User: The target is a DUF6922 domain-containing protein from Spirochaetia.

Target sequence: MCKTVVLRVIQYGTKDDWYAMLNLYGGKKQVADIMRHIKHIPARDASYAAIVLEIDKKELSCCTPRV

Starting nanobody, numbered sequentially: QVQLVESGGGLVQPGGSLRLSCVASGFTDLDNTIDFMGWFRQAPGKEREGLSRINLDLPSLTSYSDSVKGRFTISRDNAKNTVYLQMNSLKPEDTAVYYCARLRFDITTRNFYDYWGQGTQVTVSS

Expert: Every statement about binding here rests on a computed assessment of a predicted structure, not on a measurement.

User: What does p.Phe112Leu do in the binder's CDR3?

Expert: Predicted affinity stays about the same. Neither the starting design nor this mutant can be placed reliably on the target, so there are no contacts to compare. The start remains the reference, the design to beat.

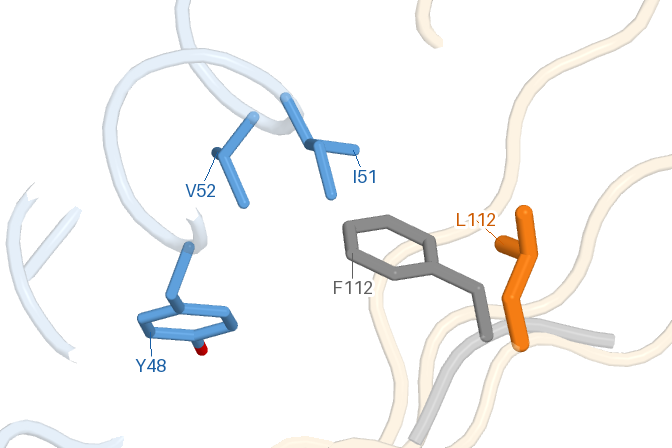
The p.Phe112Leu site with target Tyr48, Ile51 and Val52, showing the old side chain in gray, the new one in orange and target residues in blue. The close-ups each come from a single predicted structure, whose polar contacts are dashed; the text follows the consensus of the predictions, so the two can differ.

User: And p.Arg110Ser, in the same loop?

Expert: This mutant scores below the reference. A long, positive side chain becomes a short, polar one, but with both binding modes uncertain, no particular contact accounts for the drop.

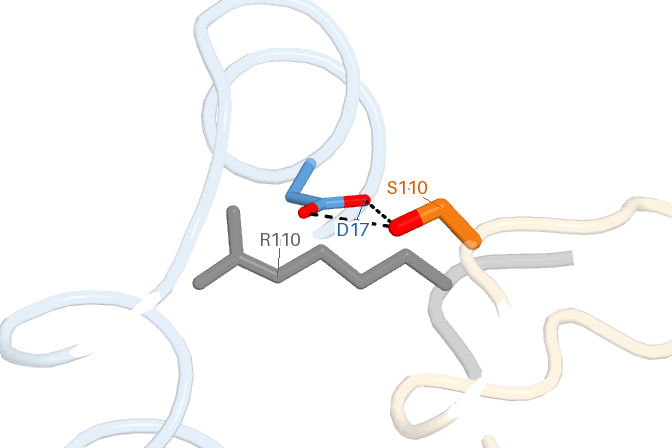
The p.Arg110Ser site with target Asp17, the reference overlaid on the mutant's pose.

User: How does p.Leu58Arg fare in CDR2?

Expert: It is predicted to bind worse. Charge replaces a hydrophobic side chain, though neither model is dependable enough to show why that matters.

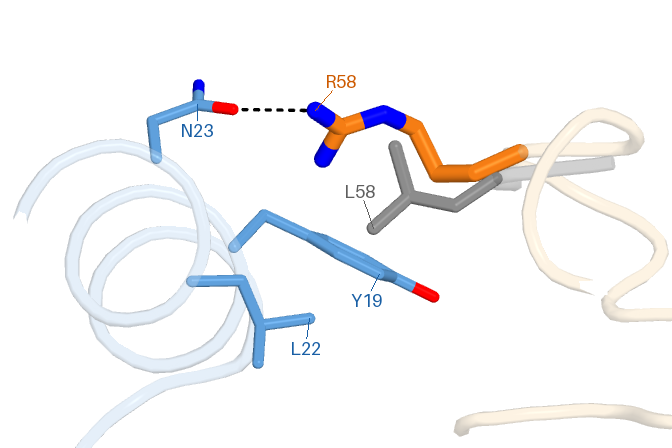
The p.Leu58Arg site with target Tyr19, Leu22 and Asn23.

User: What about p.Thr33Asp in CDR1?

Expert: It scores about level with the reference. Thr33 has no trustworthy contacts to compare, while the new aspartate forms a salt bridge with target Lys15. That pairing brings no clear advantage, and the substitution is not kept.

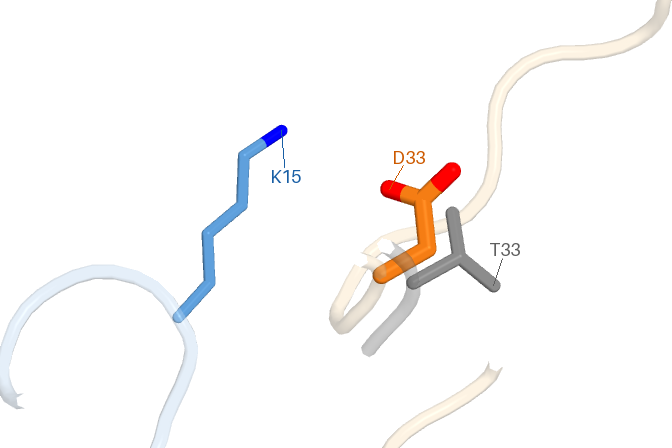
The p.Thr33Asp site with target Lys15.

User: What happens with p.Thr62Asp in CDR2?

Expert: Predicted affinity falls. The binder's placement is uncertain with or without the added negative charge, so the cause is unclear.

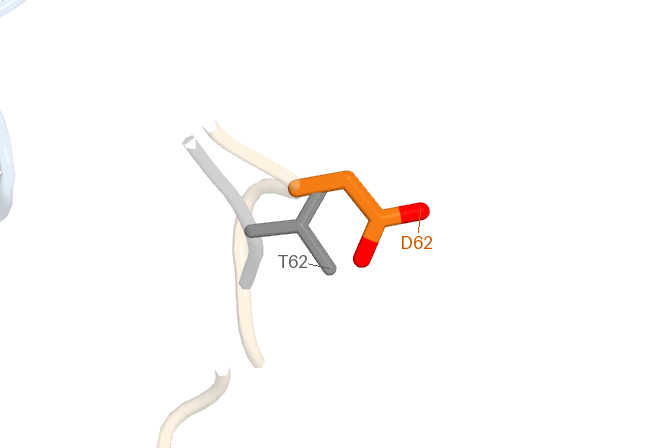
The p.Thr62Asp site, the reference overlaid on the mutant's pose, with no target residue close enough to draw.

User: How about p.Phe112Asp in CDR3?

Expert: Predicted binding is essentially unchanged. The phenylalanine's role is unresolved in the reference, and the aspartate finds no consistent partner on the target.

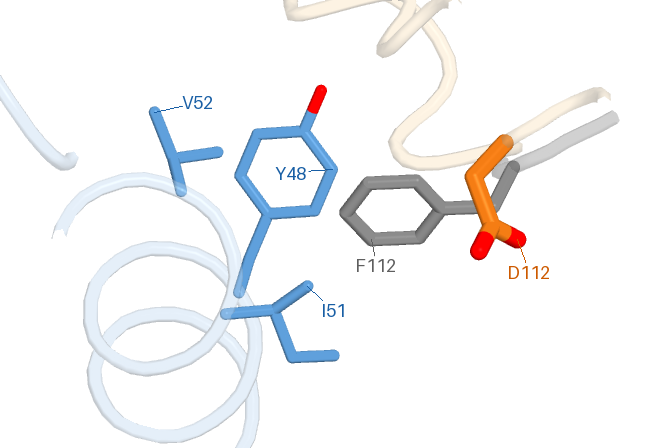
The p.Phe112Asp site with target Tyr48, Ile51 and Val52.

User: What does p.Phe36Asn do in CDR1?

Expert: It is predicted to diminish binding. Exchanging the aromatic ring for a small, neutral amide still gives no well-defined complex to interpret. The start remains the reference.

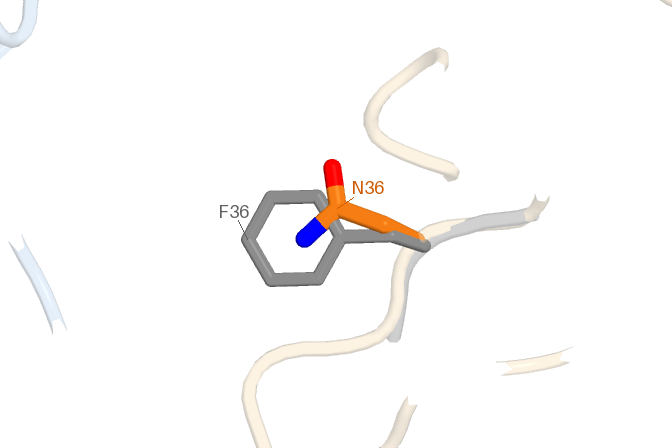
The p.Phe36Asn site, the reference overlaid on the mutant's pose, with no target residue in drawing range.

User: And p.Phe36Glu, at the same position?

Expert: Predicted affinity rises sharply, and this mutant becomes the reference. The previously uncertain complex is now well defined, with binder Glu36 forming a salt bridge to target Lys28. Glu36 also lies near the like-charged target Glu54, but the attraction apparently outweighs that repulsion. Since asparagine does not help, the benefit probably takes more than removing the ring or adding polarity.

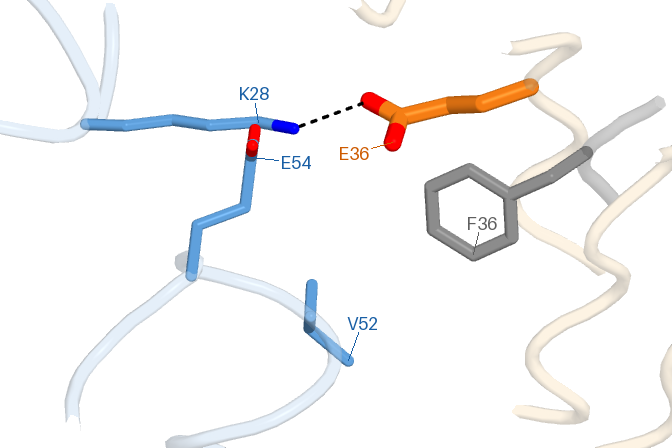
The p.Phe36Glu site with target Lys28, Val52 and Glu54.

User: From there, what does p.Glu36Ala do?

Expert: The mutant scores far below the reference. Alanine cannot form the salt bridge to target Lys28, and the binder's placement becomes uncertain again. This points to the carboxylate itself as the useful feature, and Glu36 stays.

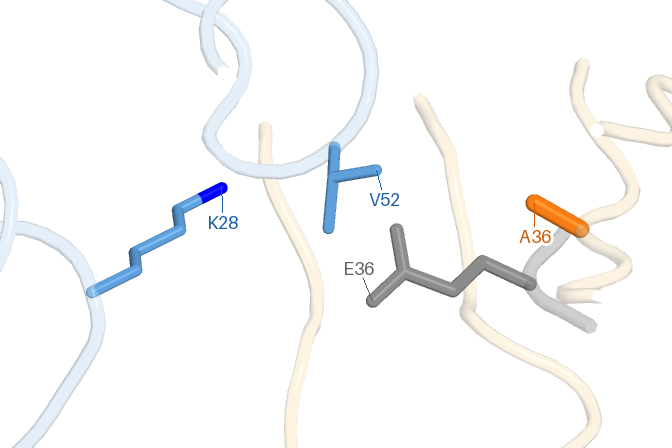
The p.Glu36Ala site with target Lys28 and Val52.

User: How does p.Ile107Phe fare in CDR3?

Expert: It is predicted to bind worse. Both side chains rest against target Thr14, Lys15, Trp18 and Tyr48, but contacts disappear elsewhere: binder Ile34 with target Trp18, binder Leu61 with target Lys28, and binder Arg110 with target Tyr48. The bulkier ring may hold other parts of the binder away from the surface.

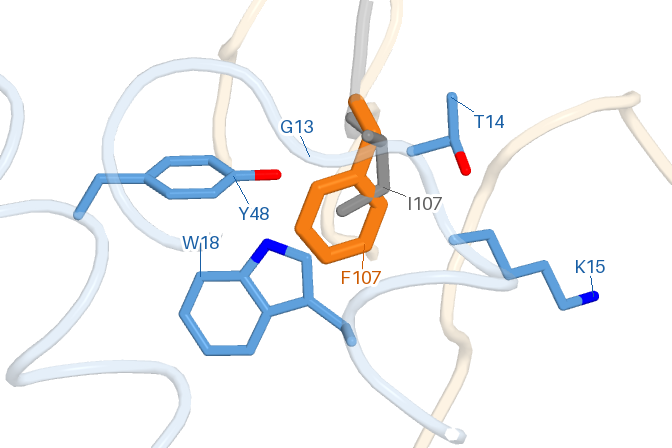
The p.Ile107Phe site with target Gly13, Thr14, Lys15, Trp18 and Tyr48.

User: And p.Ile107Ala?

Expert: This one is predicted to bind better and becomes the reference, with Glu36 retained. Of the isoleucine's contacts, alanine keeps only target Thr14. Binder Asn32 now also touches Thr14, while binder Thr33 loses a backbone hydrogen bond to target Lys15. Alanine ranks above isoleucine and isoleucine above phenylalanine, suggesting a tight spot where fitting matters more than touching many residues.

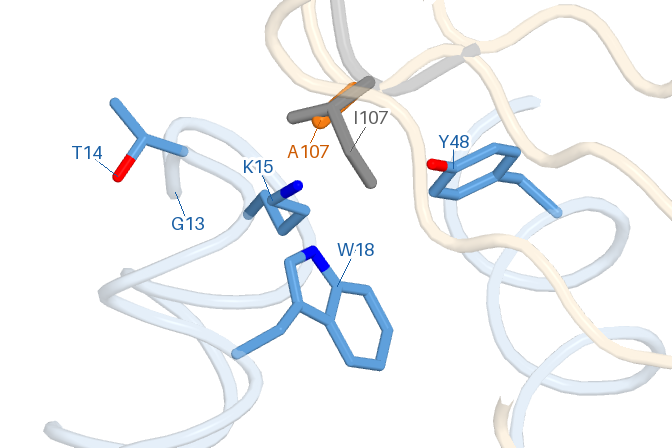
The p.Ile107Ala site with target Gly13, Thr14, Lys15, Trp18 and Tyr48.

User: What about nearby p.Phe105Gly?

Expert: Predicted affinity falls steeply. The ring lies against target Tyr48 and Val52, whereas glycine offers only a backbone hydrogen bond to Tyr48. The binder shifts, and its Ile34 moves onto those two residues. The loss probably reflects poorer coverage of this hydrophobic patch, perhaps along with a more flexible loop.

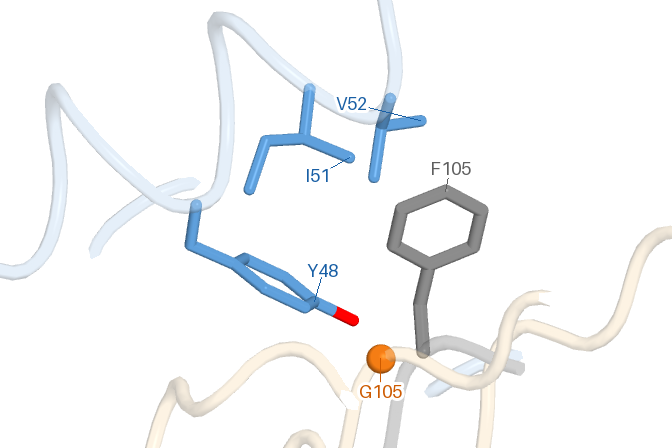
The p.Phe105Gly site with target Tyr48, Ile51 and Val52.

User: What does p.Asn32Ser do in CDR1?

Expert: It is predicted to diminish binding greatly. Asn32 sits against target Thr14 and hydrogen-bonds to the backbone of target Lys15, but with serine no reliable arrangement emerges. Although serine is also polar, it may be too short to replace the amide.

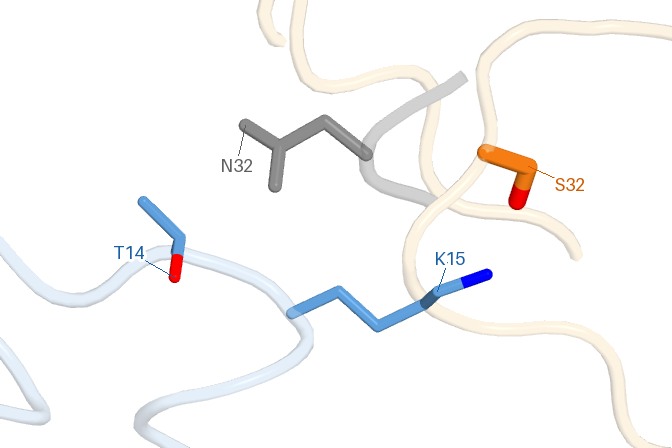
The p.Asn32Ser site with target Thr14 and Lys15, the mutant overlaid on the reference's pose.

User: How about p.Arg53Glu in CDR2?

Expert: It scores far below the reference. Although near the positive target Lys28, Arg53 lies against target Glu54, forms a salt bridge with it, and hydrogen-bonds to the backbone of target Ile51. The mutant cannot be placed with confidence. Charge reversal plausibly removes both bonds and sets one acid against another.

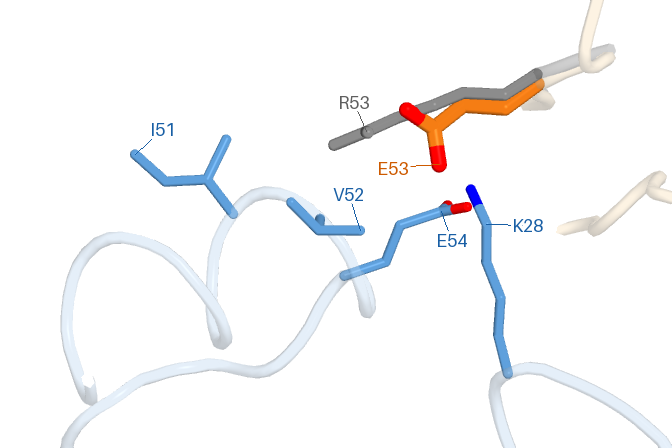
The p.Arg53Glu site with target Lys28, Ile51, Val52 and Glu54, the mutant overlaid on the reference's pose.

User: What happens with p.Glu36Ile in CDR1?

Expert: The mutant is predicted to bind much worse. Isoleucine trades the salt bridge to target Lys28 for hydrophobic contact with target Val52. Binder Ile34 loses touch with target Tyr19, while binder Thr33 regains its backbone bond to target Lys15 and binder Arg53 is no longer close to Lys28. These compensations seem too small to replace the charge pair.

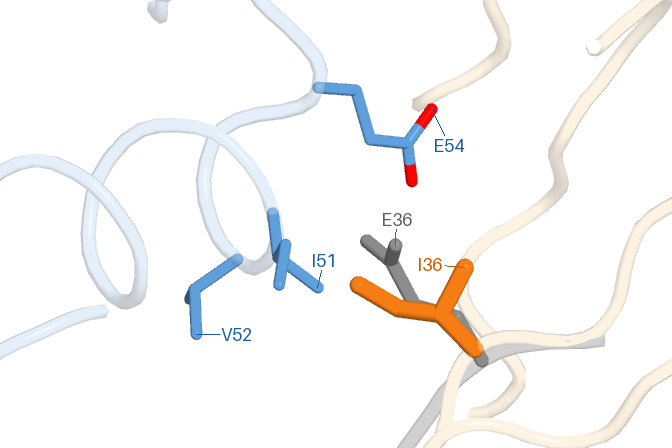
The p.Glu36Ile site with target Ile51, Val52 and Glu54, the reference overlaid on the mutant's pose.

User: And p.Ile34Asp, in the same loop?

Expert: Predicted affinity falls a long way. Ile34 nestles against Trp18 and Tyr19 on a target helix, and with aspartate the binding mode becomes uncertain. Those aromatic rings probably suit a hydrophobic partner better than a charge that is costly to pull out of water.

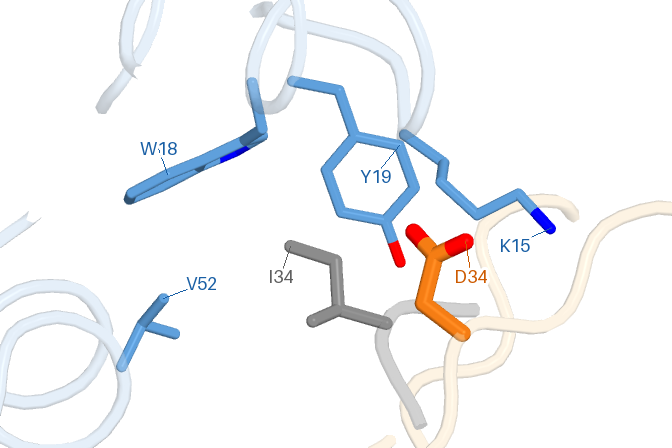
The p.Ile34Asp site with target Lys15, Trp18, Tyr19 and Val52, the mutant overlaid on the reference's pose.

User: How does p.Arg110Gly fare in CDR3?

Expert: It is predicted to bind far worse. Arg110 hydrogen-bonds to the backbone of target Gln11 and lies against that residue and target Tyr48. Glycine makes no lasting contact, and the binder sits differently, suggesting that the long side chain helps anchor CDR3.

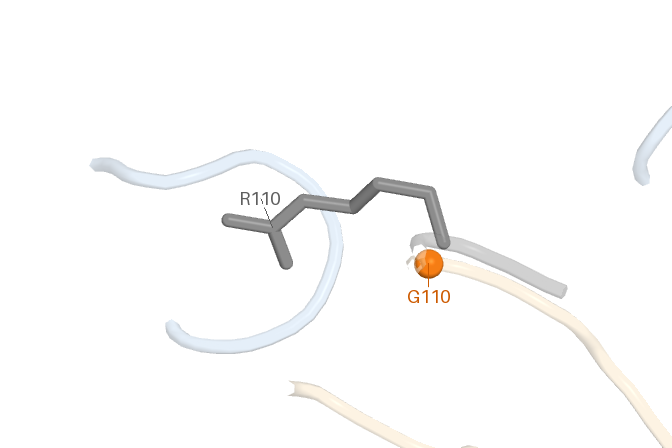
The p.Arg110Gly site, the reference overlaid on the mutant's pose, with no target residue near enough to show.

User: What about p.Asp106Thr, also in CDR3?

Expert: Predicted affinity holds roughly steady. Asp106 has no regular target partner, and threonine only grazes target Tyr48. New hydrogen bonds link the backbone of binder Ala107 to Tyr48 and binder Arg110 to the backbone of target Val9, yet bring no clear gain. The reference keeps Asp106.

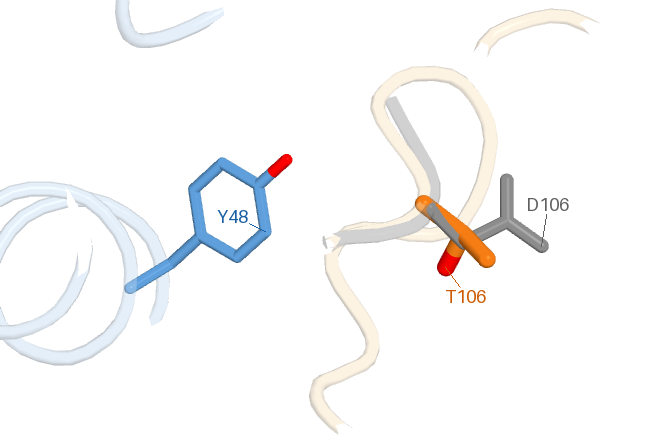
The p.Asp106Thr site with target Tyr48.

User: What does p.Phe112Leu do on the current reference?

Expert: Here it is predicted to boost binding, and it is kept. Both side chains rest against target Ile51, so the contacts alone do not explain the gain, though leucine may fit more comfortably. The same substitution is neutral in the starting design, so its benefit may depend on an already settled interface.

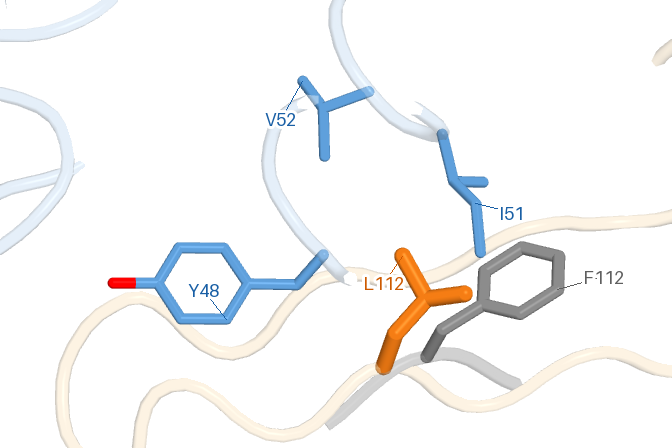
The p.Phe112Leu site with target Tyr48, Ile51 and Val52.

User: Which design ranks highest overall?

Expert: The one combining p.Phe36Glu, p.Ile107Ala and p.Phe112Leu. It is predicted to bind far better than the start, with a confidently modelled interface.

Its sequence: QVQLVESGGGLVQPGGSLRLSCVASGFTDLDNTIDEMGWFRQAPGKEREGLSRINLDLPSLTSYSDSVKGRFTISRDNAKNTVYLQMNSLKPEDTAVYYCARLRFDATTRNLYDYWGQGTQVTVSS

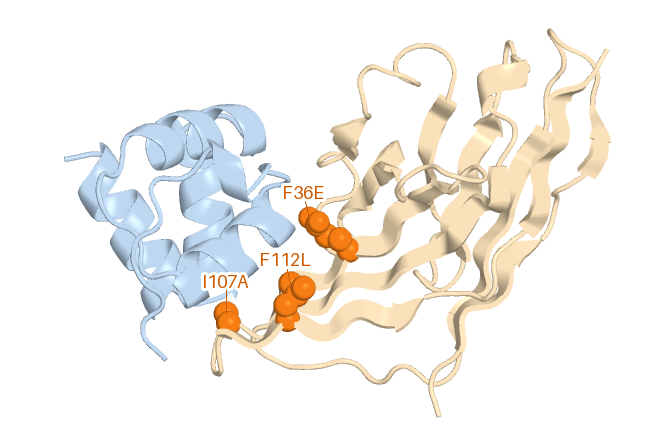
The whole final complex, with the target in pale blue, the binder in pale orange and side chains that differ from the start as orange spheres.

User: What does this target want from a binder?

Expert: The predictions favor complementary charges, with binder Glu36 facing target Lys28 and binder Arg53 facing target Glu54. They also favor hydrophobic cover for the target's helices: binder Ile34 on Trp18 and Tyr19, binder Phe105 on Trp18, Tyr48 and Val52, and binder Leu112 on Ile51. Binder Asn32 and Arg110 supply polar groups that reach the target backbone at Lys15 and Gln11, while position 107 does best with a small alanine beside target Thr14.

Binder Asn55 and Asp57 also hydrogen-bond to target Tyr19, and Asp57 pairs with target Lys15, though no mutant tests their importance.

In the binder, the predictions argue against an uncharged residue at 36, an acid at 34 or 53, bulk at 107, and shortening the side chains at 32, 105 or 110.